Side-chain choices for a minibinder against an ASCH domain-containing protein

A phenylalanine in a loop is the landmark of this site on the target, an ASCH domain-containing protein from Campylobacterota. Around it lie the N-terminal methionine and a second loop carrying a lysine and a proline.

Target sequence: MLYKVKAKFHEDLLKEFFKKLTDGTIENQKPDGLEMINSMKKAKIVEANSVAWYEQCFCETPLNHERTTVYDRYFTEFETTLVDEAKDDIIGDSFWEYMEVL

Starting binder, 93 residues: MKEYLEELIKEIEKFYEENKDKMSEEDLEDFKFLYQPLVNFAKRVEDDPKDAVKNFQALINYYFTHFKQPIFSEIKKIFEKKLEEMKAYAASN

In silico complex, binder last:
Amino acid sequence: MLYKVKAKFHEDLLKEFFKKLTDGTIENQKPDGLEMINSMKKAKIVEANSVAWYEQCFCETPLNHERTTVYDRYFTEFETTLVDEAKDDIIGDSFWEYMEVL
Amino acid sequence: MKEYLEELIKEIEKFYEENKDKMSEEDLEDFKFLYQPLVNFAKRVEDDPKDAVKNFQALINYYFTHFKQPIFSEIKKIFEKKLEEMKAYAASN
Repeated sequence: MLYKVKAKFHEDLLKEFFKKLTDGTIENQKPDGLEMINSMKKAKIVEANSVAWYEQCFCETPLNHERTTVYDRYFTEFETTLVDEAKDDIIGDSFWEYMEVL
Repeated sequence: MKEYLEELIKEIEKFYEENKDKMSEEDLEDFKFLYQPLVNFAKRVEDDPKDAVKNFQALINYYFTHFKQPIFSEIKKIFEKKLEEMKAYAASN
């Protein structure tokens, strides 16, 4: 299942989050680690402290495993919408590049 | 399409019972991470055959990219056989 996701990020925790995205911590997490990394590489900052992206998930509730194991520490106010396909409709600066220079 | 996935669940359960003594702790944990989403997917499978096939193909790609142990090559074949049956139905309907 594919979801359009919007959430608010904790600025003060982004250095910690990016370390986990790049040091193997998230990458080695089964089953969702690689999808989370790919999702974060495509995520866009759409408002002050808000990001949006598309993510594939097969949890019973949208992104349940990802949220309970990683995302809920770094994000709040999760909005998930089931979609048929990813669209090139999210406008904003790269979240990955933003985190990279912190 | 649900009937195809219910048959698959039964085949995977049989495979587990026949092979669990050969499975490492990692294999058993990874099987759980595959089995639970398959059951959830079968409950939610769409009525439209083409959408069901598309989403089931996506599930296969998602999990079998991560599960590279030799025993999961056999499990993947079972999933892929069911996918081909579903594709054949979708092409006819």

Every complex described here is modelled, and every binding outcome is a prediction from those models, with nothing measured.

At the start, binder helix 2 forms salt bridges to target Lys30 through Glu26 and Asp30, and reaches target Met1 through Arg44. Helix 3 sets Leu59, Tyr62 and Tyr63 against the landmark, target Phe58. Each variant is compared with the baseline, meaning the best design so far.

1. Asp30Ser is predicted to be probably indistinguishable from the baseline. Binder Asp30 lies against target Lys30 and pairs with its charge, whereas serine only grazes it. Elsewhere, binder Phe33 gains contact with target His65, and binder Lys54 loses its hydrogen bond to the backbone of target Asp84. The salt bridge seems dispensable, perhaps because binder Glu26 pairs with the same lysine. The baseline keeps Asp30.

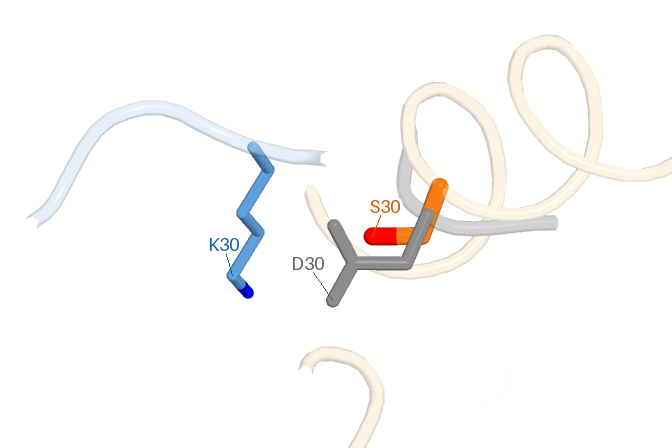
Asp30Ser beside target Lys30, with the old side chain in gray, the new one in orange and the target in blue. Only one of the repeated predictions is pictured each time, with dashes for its possible hydrogen bonds; the description keeps to bonds found in a majority of the models.

2. The model output for Asp30Gln/Asn55Ile is severely impaired binding. In the baseline, binder Asp30 pairs with target Lys30, and Asn55 on helix 3 brushes target Met1 and Phe58. The variant cannot be placed reliably on the target, so there are no new contacts to interpret and neither mutation can be singled out. Both are dropped.

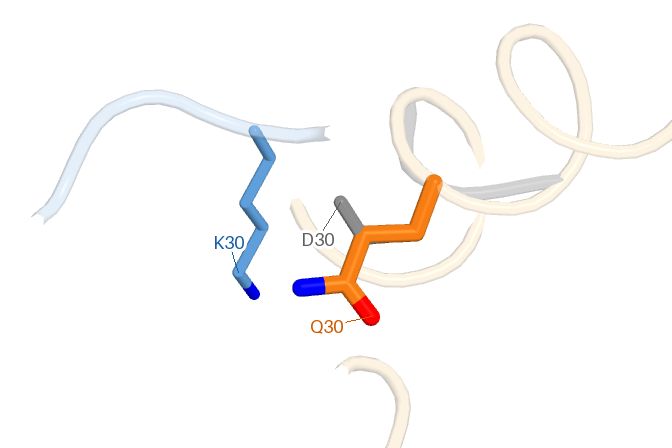
Asp30Gln near target Lys30, with the variant overlaid on the earlier design's pose.

3. Predicted binding after Gln69Gly remains comparable. Gln69 sits in a binder loop and only skims target Lys30. Glycine makes no lasting contact, and binder Phe67 also comes away from that lysine, which suggests that these peripheral contacts contribute little. The baseline is unchanged.

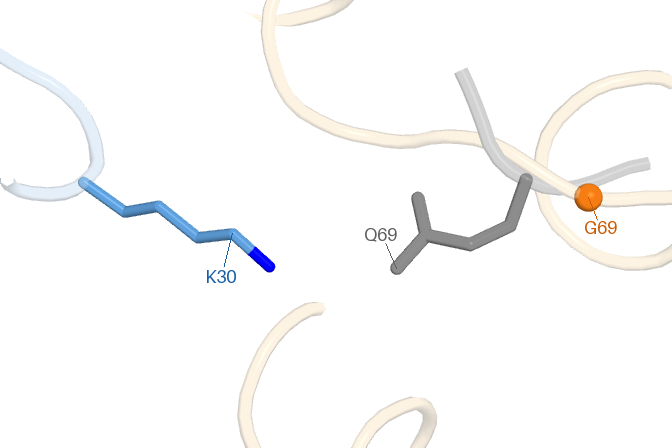
Gln69Gly shown with target Lys30.

4. For Asp51Leu/Tyr63Phe, the prediction is a binder likely tighter than the baseline. On helix 3, Asp51 has no stable partner, while leucine rests against target Asp84. Phe63 gives up the tyrosine's contacts with target Pro31 and Phe58. Binder Lys54 gains a salt bridge to target Glu85, and binder Phe33 and Phe41 meet target Lys30 and Met1, respectively. Removing a negative charge near an acidic target loop plausibly helps, but the mutations are not tested separately. Both are carried forward.

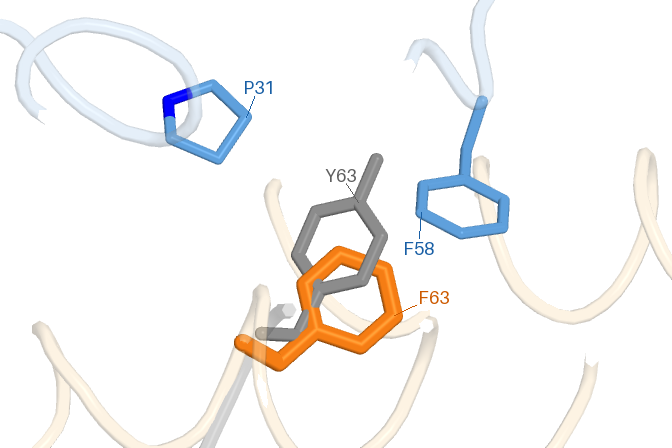
Tyr63Phe shown with target Pro31 and Phe58.

5. Computed binding for Asp30Ala/Tyr62Phe is weaker. Alanine at binder position 30 loses hold of target Lys30. Phenylalanine at 62 keeps the tyrosine's contacts with target Pro31, Asp32, Glu35 and Phe58, but no longer reaches Gln56. Each mutation removes a polar group from the interface, and either or both could be responsible. Neither is kept.

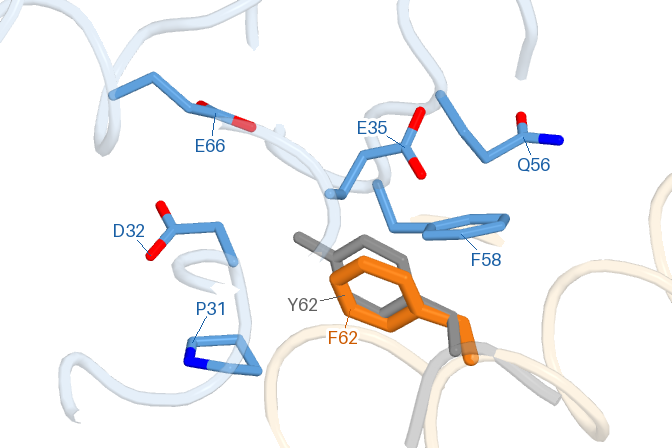
Tyr62Phe among target Pro31, Asp32, Glu35, Gln56, Phe58 and Glu66.

6. Binding after Asn55Tyr/Ala58Leu is expected to be weaker. On helix 3, tyrosine replaces the asparagine's faint contacts with a hydrogen bond to the backbone of target Asp84. Leucine, like the alanine before it, hardly engages target Gln56 and Phe58. Meanwhile binder Leu51 leaves target Asp84, and binder Lys54 loses its salt bridge to target Glu85. The added bulk may displace more useful interactions than it creates, and the baseline stands.

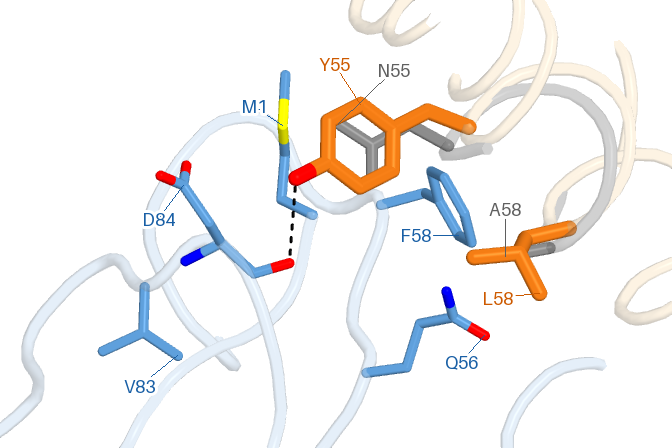
Asn55Tyr/Ala58Leu with target Met1, Gln56, Phe58, Val83 and Asp84.

7. Tyr62Gly is flagged in the prediction as probably looser than the baseline. Binder Tyr62 spans target Pro31, Asp32, Glu35, Gln56 and Phe58, and glycine holds none of them. Binder Ala58 picks up target Gln56, but the salt bridge from binder Glu26 to target Lys30 goes. Glycine likely leaves this patch uncovered and may also destabilize helix 3. The mutation is discarded.

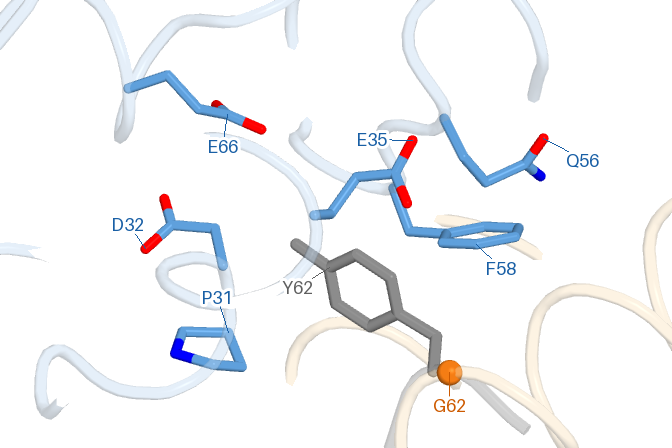
Tyr62Gly among target Pro31, Asp32, Glu35, Gln56, Phe58 and Glu66.

8. For Tyr62Met, the model gives improved binding. Methionine retains target Asp32, Glu35 and Phe58 while letting go of Pro31 and Gln56. Binder Ala58 now meets target Gln56 and binder Glu46 meets target Met1, although binder Arg44 loses its hydrogen bond to the backbone of target Cys59. Taken with the glycine result, this suggests that the position needs filling, and that a flexible nonpolar chain fits better than a rigid ring. Met62 joins the baseline.

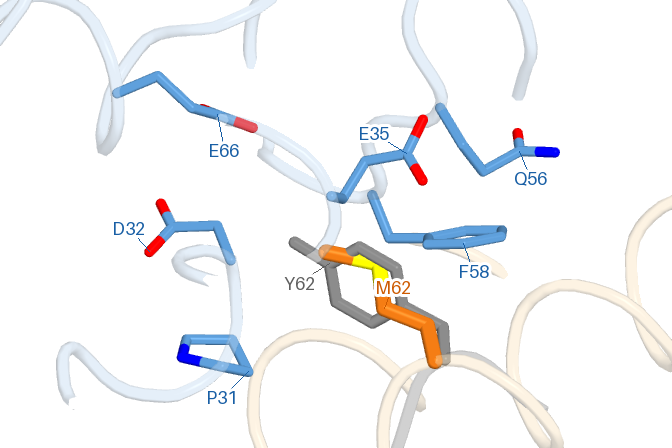
Tyr62Met among target Pro31, Asp32, Glu35, Gln56, Phe58 and Glu66.

9. Modelled binding of the target after Arg44Met improves. Arg44 on binder helix 2 lies along target Met1 and hydrogen-bonds to target Tyr3. Methionine keeps only the Met1 contact, and binder Glu46 withdraws from that residue. A shorter contact list need not be a worse one: a neutral side chain may suit the target methionine better, since it costs less to remove from water than arginine does. Met44 is carried forward.

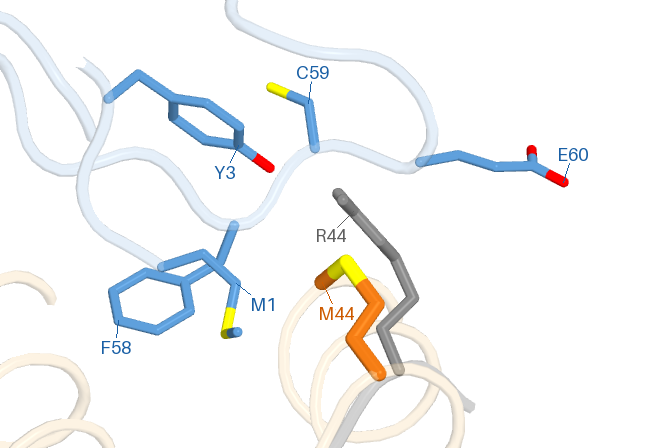
Arg44Met with target Met1, Tyr3, Phe58, Cys59 and Glu60.

10. Pro37Ala comes out of the modelling as likely tighter than the baseline. Both proline and alanine only graze target Phe58. Nearby, binder Phe33 trades target Lys30 for His65, and binder Met62 trades target Asp32 for Gln56. These swaps offer no clear explanation. Position 37 is within helix 2, where proline cannot donate a backbone hydrogen bond, so alanine may simply make a better helix. Ala37 is kept.

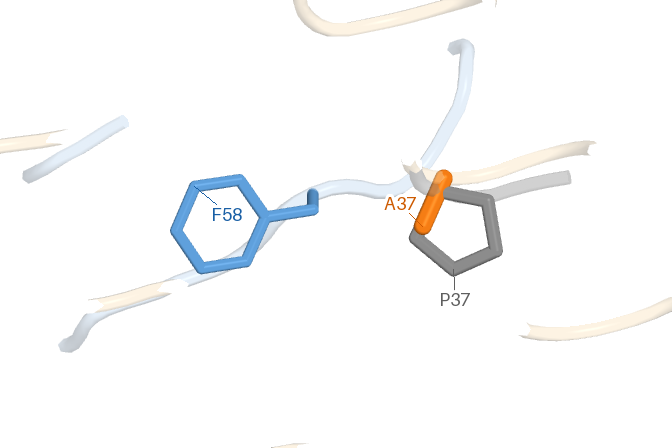
Pro37Ala beside target Phe58.

11. The computed result for Phe33Leu/Phe41Asp is much weaker binding. On helix 2, Phe33 covers target Pro31 and His65, while Phe41 covers target Met1 and Phe58. Leu33 merely brushes target Lys30 and Pro31, Asp41 scarcely reaches Met1, and binder Asn40 loses target Cys59. Thinning the packing at both places while putting a charge beside a nonpolar patch is the likely cost, though the share of each mutation is unknown. Both are rejected.

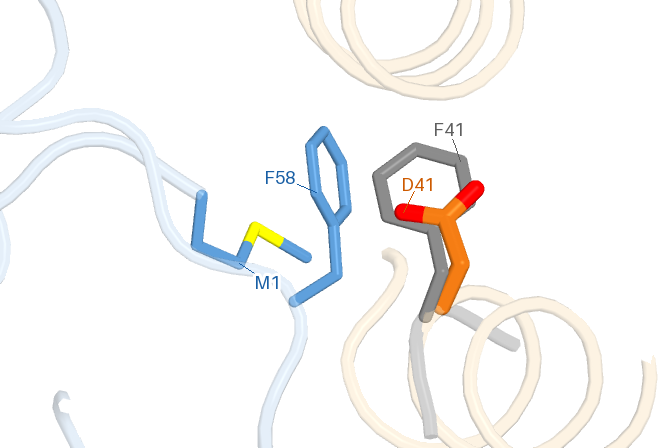
Phe41Asp with target Met1 and Phe58.

12. Binding after Asn40Leu is predicted to be far weaker. Asn40 on helix 2 hydrogen-bonds to the backbone of target Phe58 and nestles against target Cys59 and Glu60. Leucine keeps the latter contacts and even adds target Met1, but cannot form the hydrogen bond. Since this is a single mutation between residues of similar size, that bond is probably important. Asn40 stays.

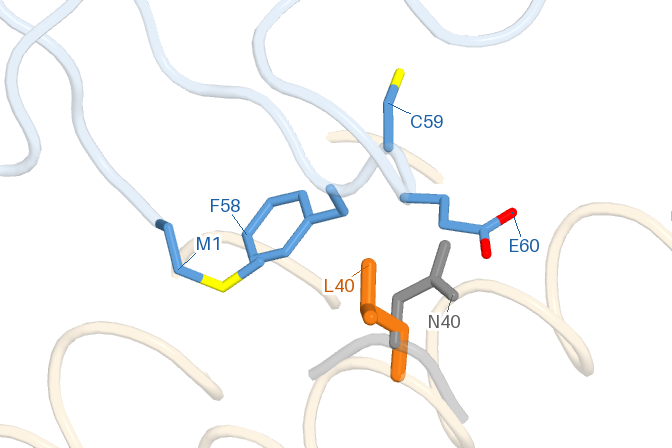
Asn40Leu with target Met1, Phe58, Cys59 and Glu60.

13. The prediction flags Leu59Phe as probably looser than the baseline. Either side chain on helix 3 sits against target Phe58. With the ring in place, binder Asn55 gains target Met1, but binder Asn40 loses both its hydrogen bond to the Phe58 backbone and its contact with target Cys59. The larger residue may nudge this target loop away from helix 2. Leu59 is retained.

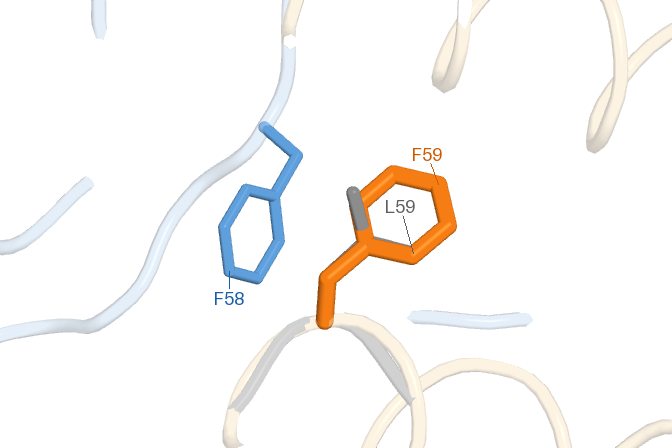
Leu59Phe beside target Phe58.

14. Model output for Lys54His/Leu59Phe shows greatly impaired binding. Binder Lys54 is only in light contact with target Asp84 and Glu85 in this baseline, and histidine has no steady partner. Binder Phe59 again meets target Phe58, and binder Asn40 again loses target Cys59. The drop exceeds that for Leu59Phe alone, which hints that a positive charge near the acidic loop helps even without close contact. Neither mutation is kept.

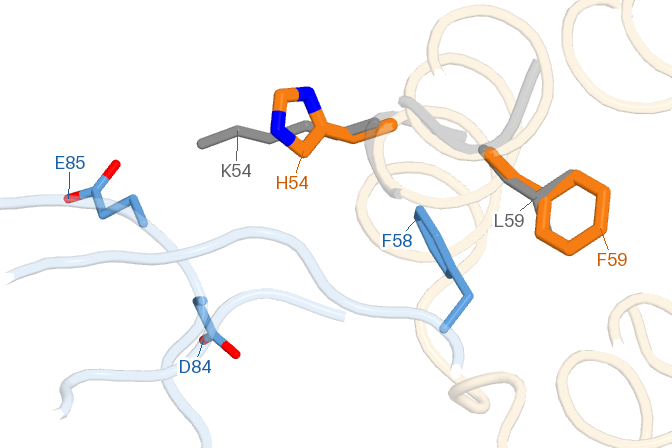
Lys54His/Leu59Phe with target Phe58, Asp84 and Glu85.

15. Predicted binding after Phe41Leu/Phe63Tyr improves. Binder Leu41 keeps target Phe58 but releases Met1. Binder Phe63 touches target Pro31 and Phe58 in this baseline, and the restored tyrosine does the same. Elsewhere, binder Asp30 settles against target Lys30, binder Lys54 hydrogen-bonds to the backbone of target Asp84, and binder Asn55 meets target Met1. The helices may be seating more snugly, though neither mutation can take the credit alone. Both enter the baseline.

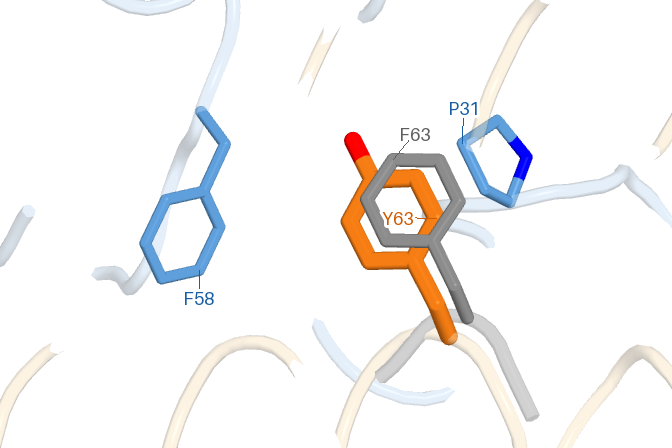
Phe63Tyr with target Pro31 and Phe58.

16. For Asp30Thr/Tyr63Phe, the computed outcome is a binder likely looser than the baseline. Threonine replaces the salt bridge to target Lys30 with a hydrogen bond, and binder Phe63 keeps target Pro31 but loses Phe58. Binder Leu41 also leaves target Phe58, and binder His66 loses its packing against target Lys30 and Pro31. New contacts from binder Phe33 to target Lys30 and binder Ala37 to target Phe58 apparently do not compensate. The mutations' effects cannot be separated, and both are dropped.

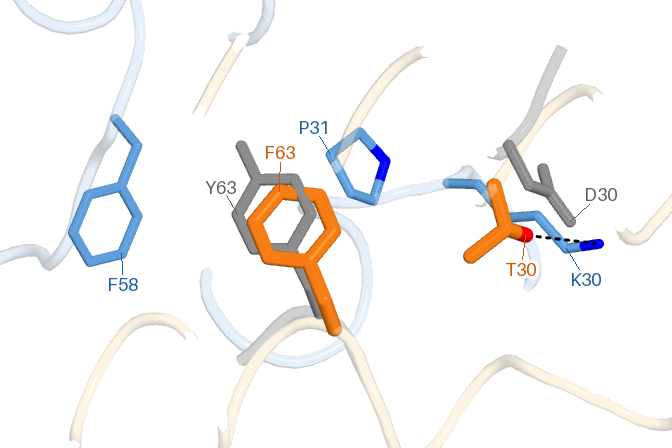
Asp30Thr/Tyr63Phe with target Lys30, Pro31 and Phe58.

The best design overall is variant 15, which has a confidently modelled interface and is predicted to bind far better than the start. It carries Pro37Ala/Phe41Leu/Arg44Met/Asp51Leu/Tyr62Met, with position 63 back at tyrosine.

Final sequence: MKEYLEELIKEIEKFYEENKDKMSEEDLEDFKFLYQALVNLAKMVEDDPKLAVKNFQALINMYFTHFKQPIFSEIKKIFEKKLEEMKAYAASN

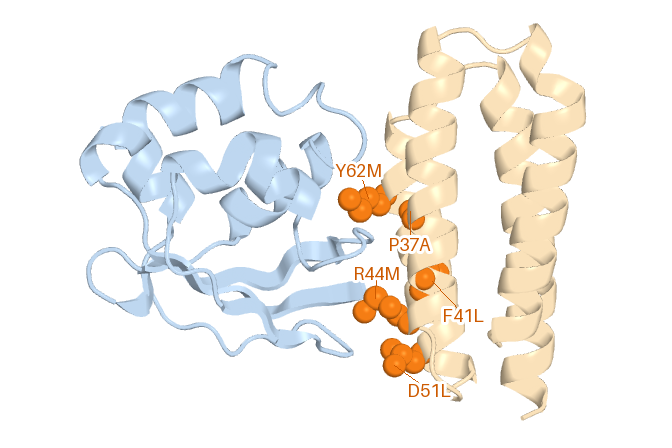
The whole final complex, with the target in pale blue, the binder in pale orange and the side chains that differ from the start as orange spheres.

So what does this target want? Around target Phe58 and Met1, the predictions favor nonpolar, mostly aliphatic binder side chains: leucine at 41 and 59, and methionine at 44 and 62. Among them they favor a polar Asn40, which bonds to the target backbone, and a helix-friendly alanine at 37. Binder Phe33, Tyr63, His66 and Phe67 cover target Pro31, although none is tested alone.

At the edges, the favored design has Leu51 and Lys54 facing target Asp84 and Glu85, and Glu26 and Asp30 facing target Lys30. Serine at binder position 30 is tolerated in the starting design, so that charge may be optional.

The predictions argue against leucine at binder position 40, phenylalanine at 59, glycine at 62 and proline at 37. On the less certain evidence of paired mutations, they also discourage enlarging positions 55 and 58, replacing Lys54 with histidine, and shrinking Phe33 while placing an acid at 41.